Biochemist: The target is the MmcQ/YjbR family DNA-binding protein from Lactococcus, and the chain shown may be only one domain of it: MEKQELIDFCLSLGPTYVDYPFKKNDGSTDTTVVRHLKNKKIFALISERPKDKKDPLKEEVDLIIALKQKPELSEELRENFKAIEPAWHVNKTHWNDVYINSDMEDESIQKLISQSYELIRPKK

Biochemist: The starting binder is a nanobody: QVQLQESGGGLVQAGGSLRLSCAASGRSISLYTLGWFRQAPGKEREFVAAVSWNDGSTYYADSVKGRFTISRDNAKNTVFLQMNSLKPEDTAVYYCAGDFLLDLNPDPKAYKYWGKGTQVTVSS

This is the structural model for those sequences.
Amino acid sequence: MEKQELIDFCLSLGPTYVDYPFKKNDGSTDTTVVRHLKNKKIFALISERPKDKKDPLKEEVDLIIALKQKPELSEELRENFKAIEPAWHVNKTHWNDVYINSDMEDESIQKLISQSYELIRPKK
Amino acid sequence: QVQLQESGGGLVQAGGSLRLSCAASGRSISLYTLGWFRQAPGKEREFVAAVSWNDGSTYYADSVKGRFTISRDNAKNTVFLQMNSLKPEDTAVYYCAGDFLLDLNPDPKAYKYWGKGTQVTVSS
């Protein structure tokens, strides 16, 4: 699954929009957030992470989506999938980074996205 | 990424019992809902039973309630179907099926992974 396909799936879940709240020093951004329209809360953060930190001239990256999950599921997912790690820099409770091109199938990743969307959904 | 293999089918007299097993490989089934379906010649595939990934809840087709029991052993990566009080109309190919984080569901289209099937023949 490529970055745009991932964004398009997130937007397909309901009233949502993309935002770019994290700018680099040159004014560019490599992080896309997807928010619920009504409460403006983030349910997905899409970014690219360098594969080789020591060689910044190589532009090989991993595509990553940070998602919220229920606490008990979060730990079991990390044990079952190499693709799933504790999220960096997102509120330390119940968020994982999911590597898109690893050992988790695209359809399974889409289910995790849908769960994050529902966990963060506006109340009545 | 999950392969399912049924075993335990065979020929049994009406009123008898048979235990089917479904061994999973490639990945742990702990986050998967598993089910059994069956298909007799010239008929559509029919739901038999399912067991939930999250709490072990079960759901049965009316035609098998009280006679069949689905169970799972996540440590052995295996799902079972205990079939008691067998009738000639239970004769079919039995299929194990599963899907990641699926709610209990009798619709075969909801299941991504399927075994090859095992024949059960109940003689009168």
């Amino acid at each position: 699954m490529e970055k745009q396909e991932l964004i398009d799936f997130c937007l397909s879940l309901g009233p949502t929009y993309v935002d770019y709240p994290f700018k680099k020093n040159d004014g560019s951004t490599d992080t896309t957030v997807v928010r619920h329209l009504k409460n403006k809360k983030i349910f997905a953060l899409i970014s690219e992470r360098p594969k080789d930190k020591k060689d910044p001239l190589k532009e090989e990256v991993d595509l990553i989506i940070a998602l919220k999950q229920k606490p008990e599921l979060s730990e079991e997912l990390r044990e079952n999938f190499k693709a799933i790690e504790p999220a960096w820099h997102v509120n330390k409770t119940h968020w994982n980074d999911v590597y898109i091109n690893s050992d988790m199938e695209d359809e399974s990743i889409q289910k995790l996205i849908s769960q994050s969307y529902e966990l963060i959904r506006p109340k009545k | 990424q999950v392969q399912l293999q049924e075993s335990g089918g065979g020929l049994v007299q009406a009123g008898g019992s048979l235990r089917l097993s479904c061994a999973a490989s490639g990945r742990s089934i702990s986050l998967y809902t598993l089910g059994w379906f069956r298909q007799a010649p010239g008929k559509e595939r029919e739901f038999v039973a399912a067991v939930s990934w999250n709490d072990g809840s079960t759901y049965y087709a009316d035609s098998v309630k009280g006679r069949f029991t689905i169970s799972r052993d996540n440590a052995k990566n295996t799902v079972f179907l205990q079939m008691n009080s067998l009738k000639p109309e239970d004769t079919a190919v039995y299929y194990c099926a599963g899907d990641f984080l699926l709610d209990l569901n009798p619709d075969p289209k909801a299941y991504k992974y399927w075994g090859k099937g095992t024949q059960v023949t109940v003689s009168s």

Structural biologist: Everything said here about structure or binding comes from computed models of the complex and how well their interfaces score, not from measurement.

Biochemist: Counting straight along the chain, residue 27 is in the binder's first CDR. Say whether arginine 27 to serine raises binding.

Structural biologist: It doesn't; predicted binding falls sharply. In the working design, Arg27 forms a salt bridge with the target's Asp103, hydrogen-bonds to the backbone of Asn80 and Asp103, and lies against Phe81. Serine is short and uncharged, so it probably can't replace that set of contacts, and the model finds no placement for the mutant that it trusts. Arg27 stays.

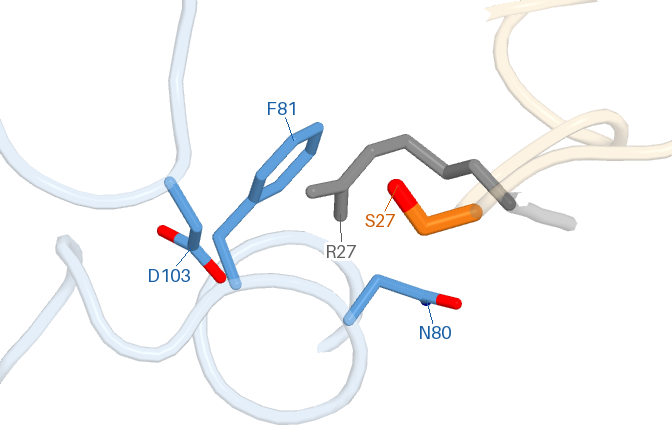
Arginine 27 to serine, with the old side chain in gray, the new one in orange and the target's Asn80, Phe81 and Asp103 in blue. Throughout, dashed lines are the polar contacts of just the one model drawn; a bond that most other predictions lack is treated as absent in the text.

Biochemist: Is binding impaired by serine 30 to aspartate, also in CDR1?

Structural biologist: Yes, it is predicted to be impaired, plainly though not drastically. Ser30 hydrogen-bonds to the target's Glu76. Aspartate puts a negative charge beside that glutamate, and repulsion is the likely reason the mutant has no reliable modelled pose. The serine is kept.

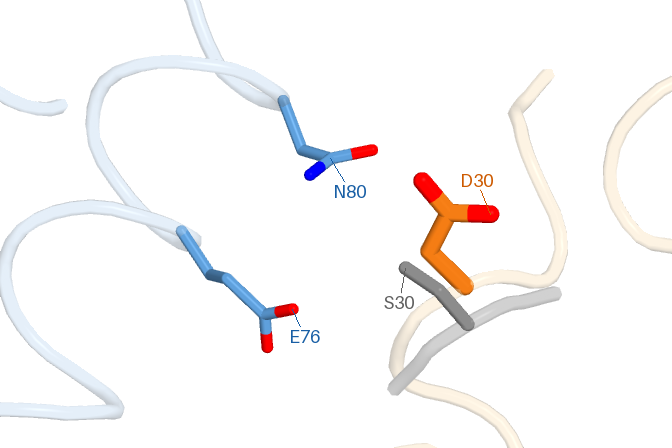
Serine 30 to aspartate, shown with the target's Glu76 and Asn80.

Biochemist: Were the binder to carry serine 28 to lysine, how would it fare against the target relative to the working design?

Structural biologist: Likely better, by a clear margin in the predictions. Ser28, in CDR1, makes only slight contact with the target's Asn80. Lys28 is modelled in a salt bridge with Glu79, while its backbone hydrogen-bonds to Asn80 and its side chain rests against that same residue. A positive charge facing an acidic residue is a reasonable explanation for the gain. The working design now carries Lys28.

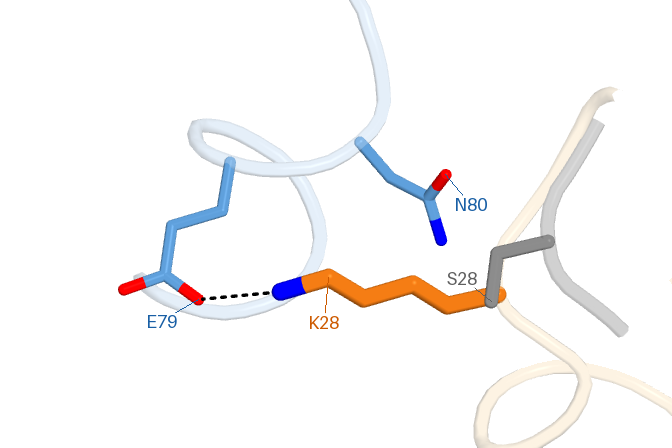
Serine 28 to lysine, shown with the target's Glu79 and Asn80.

Biochemist: Would swapping the working design for the leucine 31 to tryptophan mutant improve binding?

Structural biologist: No, the prediction is a severe setback. Leu31, in CDR1, nestles against the target's Glu76, Leu77 and Asn80. Tryptophan is also largely nonpolar but much bigger, and perhaps there isn't room for it; the model can't place this mutant with confidence. Leu31 remains.

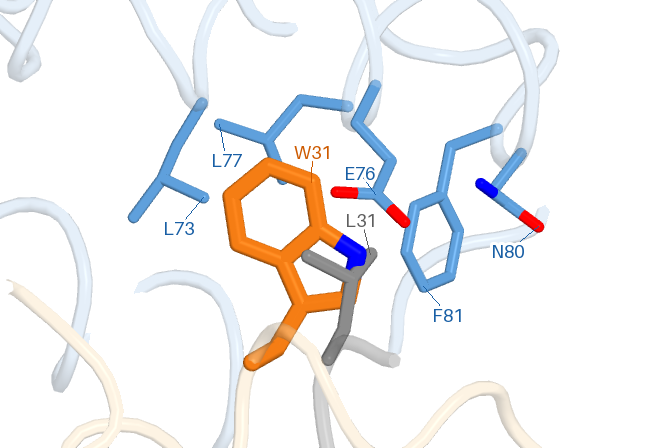
Leucine 31 to tryptophan, shown with the target's Leu73, Glu76, Leu77, Asn80 and Phe81.

Biochemist: I'm worried phenylalanine 100 to leucine, in CDR3, might wreck binding. Should I be?

Structural biologist: Yes, binding is predicted to worsen greatly. Phe100 is buried among the target's Leu77, Phe81, Ser108 and Leu112, and its backbone hydrogen-bonds to Lys111. Leucine is still greasy, but it is smaller and has no aromatic ring, so it probably fills that site less well. No dependable pose emerges, and the phenylalanine stays.

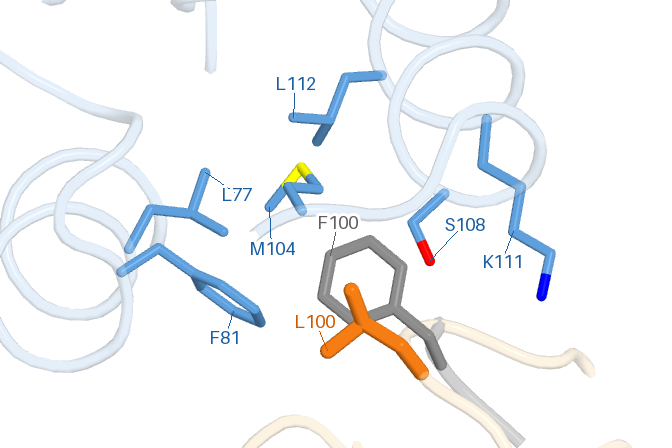
Phenylalanine 100 to leucine, shown with the target's Leu77, Phe81, Met104, Ser108, Lys111 and Leu112.

Biochemist: Say whether lysine 112 to arginine raises binding. That's CDR3 again.

Structural biologist: It does, clearly, according to the predictions. Lys112 forms salt bridges with the target's Glu105 and Glu107. Arg112 keeps both, and also lies against Glu107 and hydrogen-bonds to Ser108. Arginine's larger, charged head group likely allows those extra contacts, and they seem to outweigh its closeness to the target's Lys111, which is also positive. Elsewhere, Tyr113 now touches Glu105, while Lys28 and Leu31 lose their packing against Asn80. Arg112 joins Lys28 in the working design.

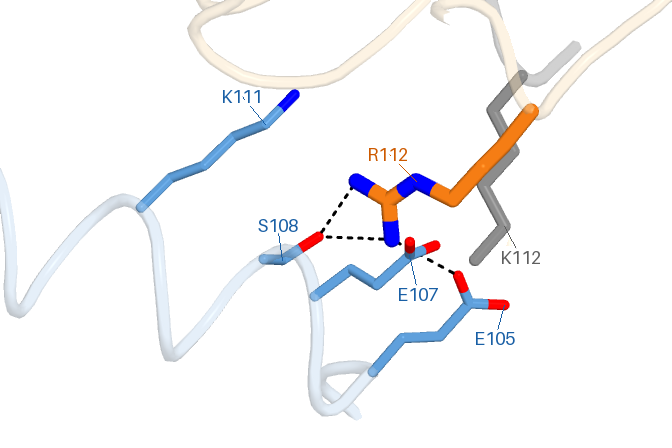
Lysine 112 to arginine, shown with the target's Glu105, Glu107, Ser108 and Lys111.

Biochemist: Is binding impaired by leucine 31 to glutamate?

Structural biologist: Yes, and the predicted loss is large. Leu31 now rests on the target's Glu76 and Leu77. Glutamate would bring a negative charge to a spot that offers another negative charge and a greasy leucine, which is probably unfavorable on both counts. The mutant has no trustworthy pose, so leucine is retained.

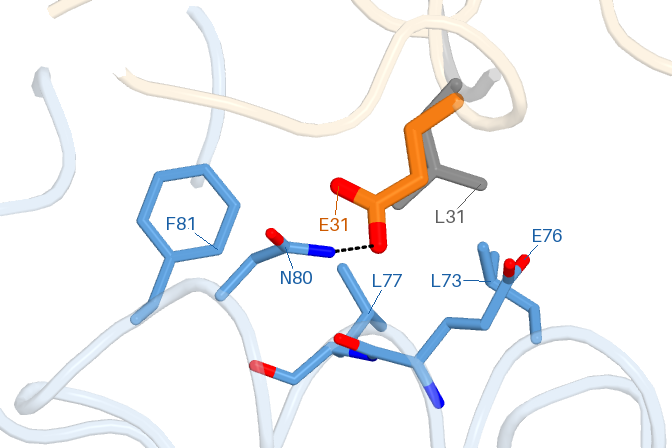
Leucine 31 to glutamate, shown with the target's Leu73, Glu76, Leu77, Asn80 and Phe81.

Biochemist: Were the binder to carry arginine 27 to tryptophan, how would it fare relative to the working design?

Structural biologist: Likely much worse. Arg27 still has its salt bridge to the target's Asp103, its hydrogen bonds to the backbone of Asn80 and Asp103, and its packing on Phe81. Trp27 holds no lasting contact with the target. Lys28 and Leu31 do settle against Asn80, but that doesn't appear to compensate. Tryptophan has bulk but no positive charge for Asp103, the likely problem. Arg27 is kept.

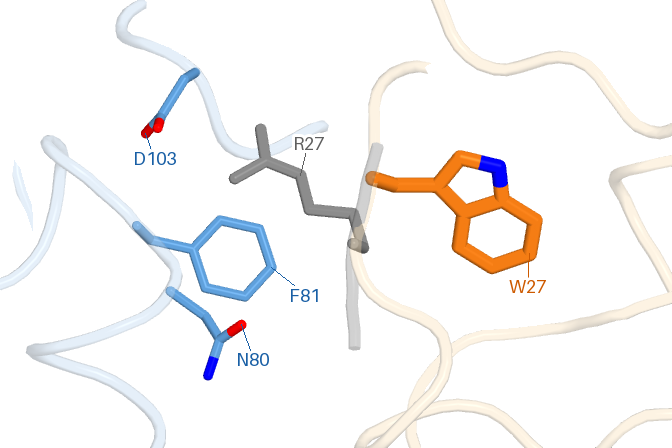
Arginine 27 to tryptophan, shown with the target's Asn80, Phe81 and Asp103.

Biochemist: Would swapping in the arginine 27 to leucine mutant improve matters?

Structural biologist: No, it's a predicted setback, though a milder one than tryptophan's. Leu27 also loses every steady contact that Arg27 makes, and Lys28 and Leu31 again pick up Asn80. Like serine and tryptophan, leucine can't offer Asp103 a positive charge. The arginine stays.

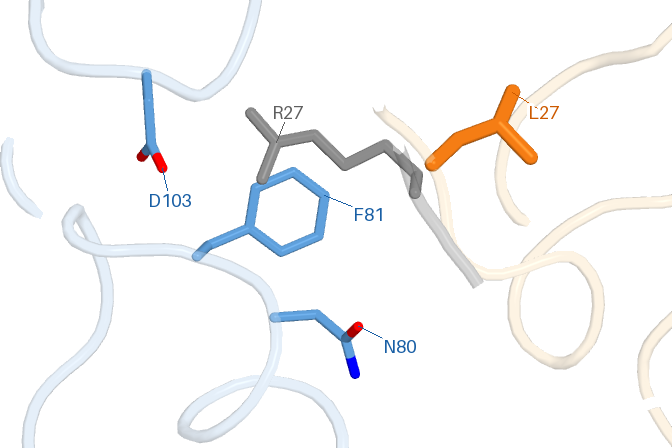
Arginine 27 to leucine, shown with the target's Asn80, Phe81 and Asp103.

Biochemist: I'm worried leucine 31 to tyrosine might wreck binding. Should I be?

Structural biologist: Yes, a steep drop is predicted. Leu31's contacts with the target's Glu76 and Leu77 give way to a mutant the model can't position reliably. Tyrosine, like tryptophan, is a large aromatic, so size is again the plausible objection. The working design is unchanged.

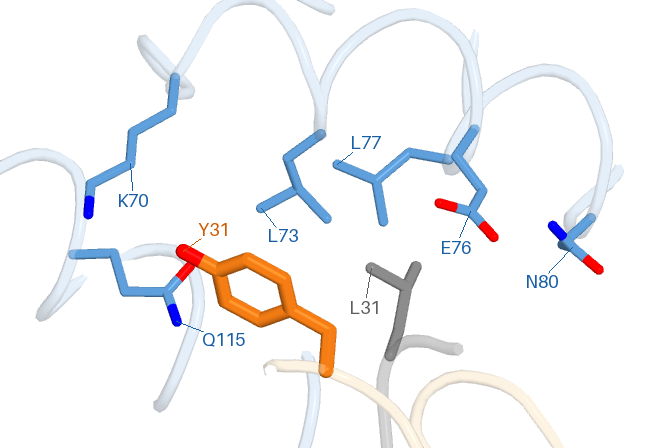
Leucine 31 to tyrosine, shown with the target's Lys70, Leu73, Glu76, Leu77, Asn80 and Gln115.

Biochemist: Next is a triple mutant: arginine 27 to tryptophan, phenylalanine 100 to leucine and leucine 101 to serine. Say whether it raises binding.

Structural biologist: It doesn't; it is expected to bind far more weakly. The set gives up Arg27's polar contacts, Phe100's greasy ones and the packing of Leu101, in CDR3, on the target's Lys111. No convincing pose replaces them. The first two mutations each did serious predicted harm alone, so the result is unsurprising, but the share due to serine 101 can't be separated out. None of the three is adopted.

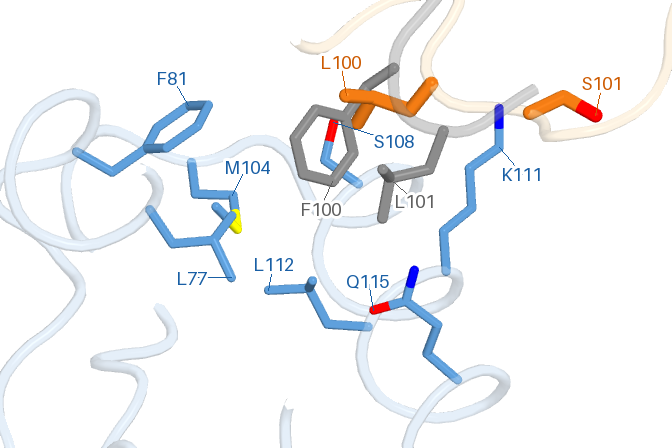
Phenylalanine 100 to leucine and leucine 101 to serine, with the mutant laid onto the earlier design's pose and the target's Leu77, Phe81, Met104, Ser108, Lys111, Leu112 and Gln115 drawn.

Biochemist: Another triple: leucine 31 to proline and leucine 34 to methionine in CDR1, with serine 52 to glycine in CDR2. Is binding impaired?

Structural biologist: Not at all; it is predicted to be clearly enhanced. The contacts don't readily say why. Pro31 only grazes the target's Leu73, Glu76 and Asn80, where Leu31 had packed on Glu76 and Leu77. Positions 34 and 52 have no steady target contact before or after. Leu101 gains packing on Leu73, while Tyr113 loses its packing on Glu105. Since the three came together, no single one earns the credit. All three enter the working design.

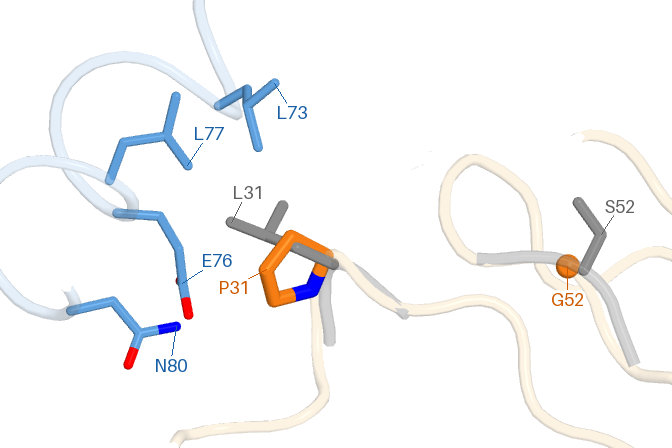
Leucine 31 to proline and serine 52 to glycine, shown with the target's Leu73, Glu76, Leu77 and Asn80.

Biochemist: Were the binder to carry tyrosine 32 to proline, next door in CDR1, how would it fare?

Structural biologist: Likely far worse than the working design. Tyr32 makes only a glancing contact with the target's Phe81, so lost contacts can't account for so large a predicted drop. The mutant has no confident placement to examine either, and the cause stays open. Tyr32 is kept.

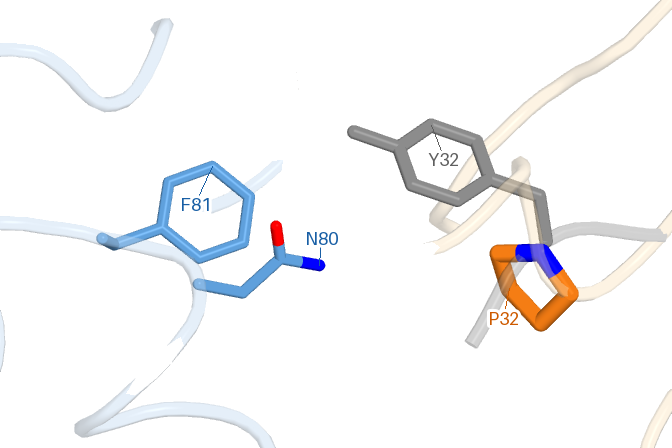
Tyrosine 32 to proline, with the mutant laid onto the earlier design's pose and the target's Asn80 and Phe81 drawn.

Biochemist: Would swapping the working design for the arginine 112 to lysine mutant improve binding?

Structural biologist: No, it's a predicted setback of ordinary size. Lys112 keeps the salt bridges to the target's Glu105 and Glu107, but loses the packing on Glu107 and the hydrogen bond to Ser108. So charge alone doesn't seem to be enough here; arginine's additional contacts probably matter, even with Lys111 close by. Arg112 stays.

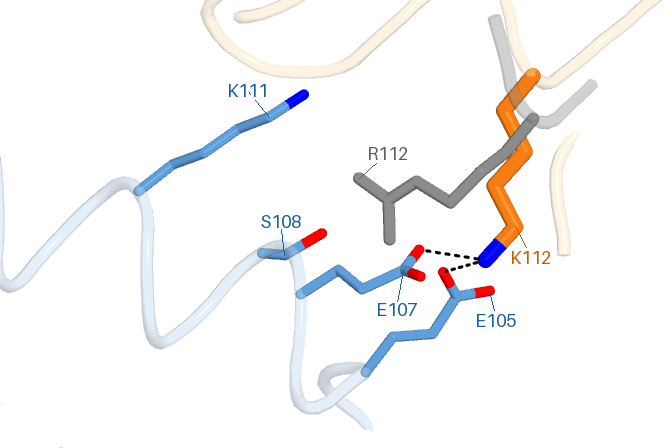
Arginine 112 to lysine, shown with the target's Glu105, Glu107, Ser108 and Lys111.

Biochemist: I'm worried proline 31 to asparagine might wreck binding. Should I be?

Structural biologist: Yes, a large loss is predicted. Pro31 touches the target's Leu73, Glu76 and Asn80 only lightly, so its contacts explain little. Asparagine is polar where proline and leucine are not, which may count against it, and the model has no firm pose for it. Pro31 remains.

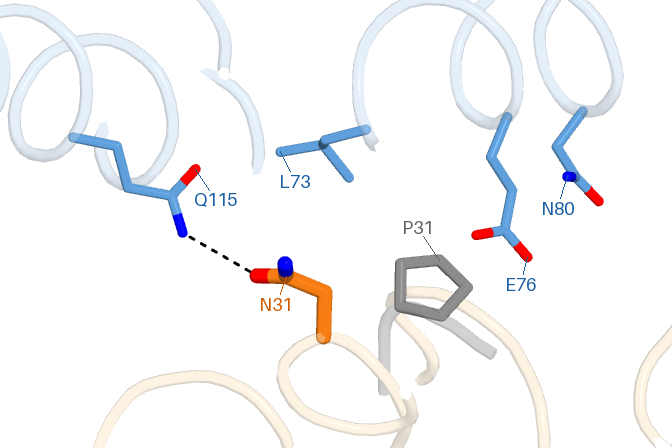
Proline 31 to asparagine, shown with the target's Leu73, Glu76, Asn80 and Gln115.

Biochemist: So which design comes out best overall?

Structural biologist: The one carrying Lys28, Pro31, Met34, Gly52 and Arg112. It is predicted to be far better than the start, with moderate confidence in its modelled interface: QVQLQESGGGLVQAGGSLRLSCAASGRKISPYTMGWFRQAPGKEREFVAAVGWNDGSTYYADSVKGRFTISRDNAKNTVFLQMNSLKPEDTAVYYCAGDFLLDLNPDPKAYRYWGKGTQVTVSS

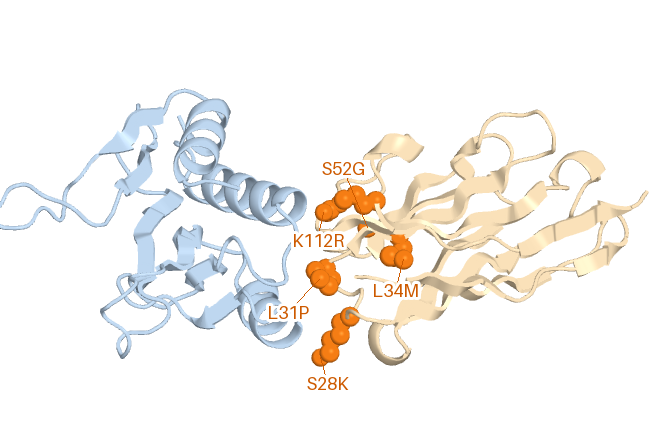
The whole final complex, with the target in pale blue, the binder in pale orange and the side chains that differ from the start as orange spheres.

Biochemist: What does this target want from a binder?

Structural biologist: The predictions favor positive charge against its acidic residues. Position 27 wants arginine, for Asp103, Asn80 and Phe81; serine, leucine and tryptophan all fall short. Position 28 suits lysine, facing Glu79. Position 112 suits arginine better than lysine, a preference seen in both directions, alongside Glu105 and Glu107.

Biochemist: And the greasy part?

Structural biologist: Position 100 wants phenylalanine, set among Leu77, Phe81 and Leu112; leucine does poorly there. Position 31 seems to accept a compact nonpolar residue, leucine or proline, though proline was only tried alongside two other mutations. Tryptophan, tyrosine, glutamate and asparagine are all best avoided there.

Biochemist: Anything else to leave alone?

Structural biologist: Keep serine at 30, since aspartate there faces Glu76, and keep Tyr32 rather than proline, even though its contacts don't show why. Trp53, against Leu73, and Asp99, in a salt bridge with Lys111, also belong to the modelled interface, but no substitution tests them. Whether any of these designs truly binds is still unknown.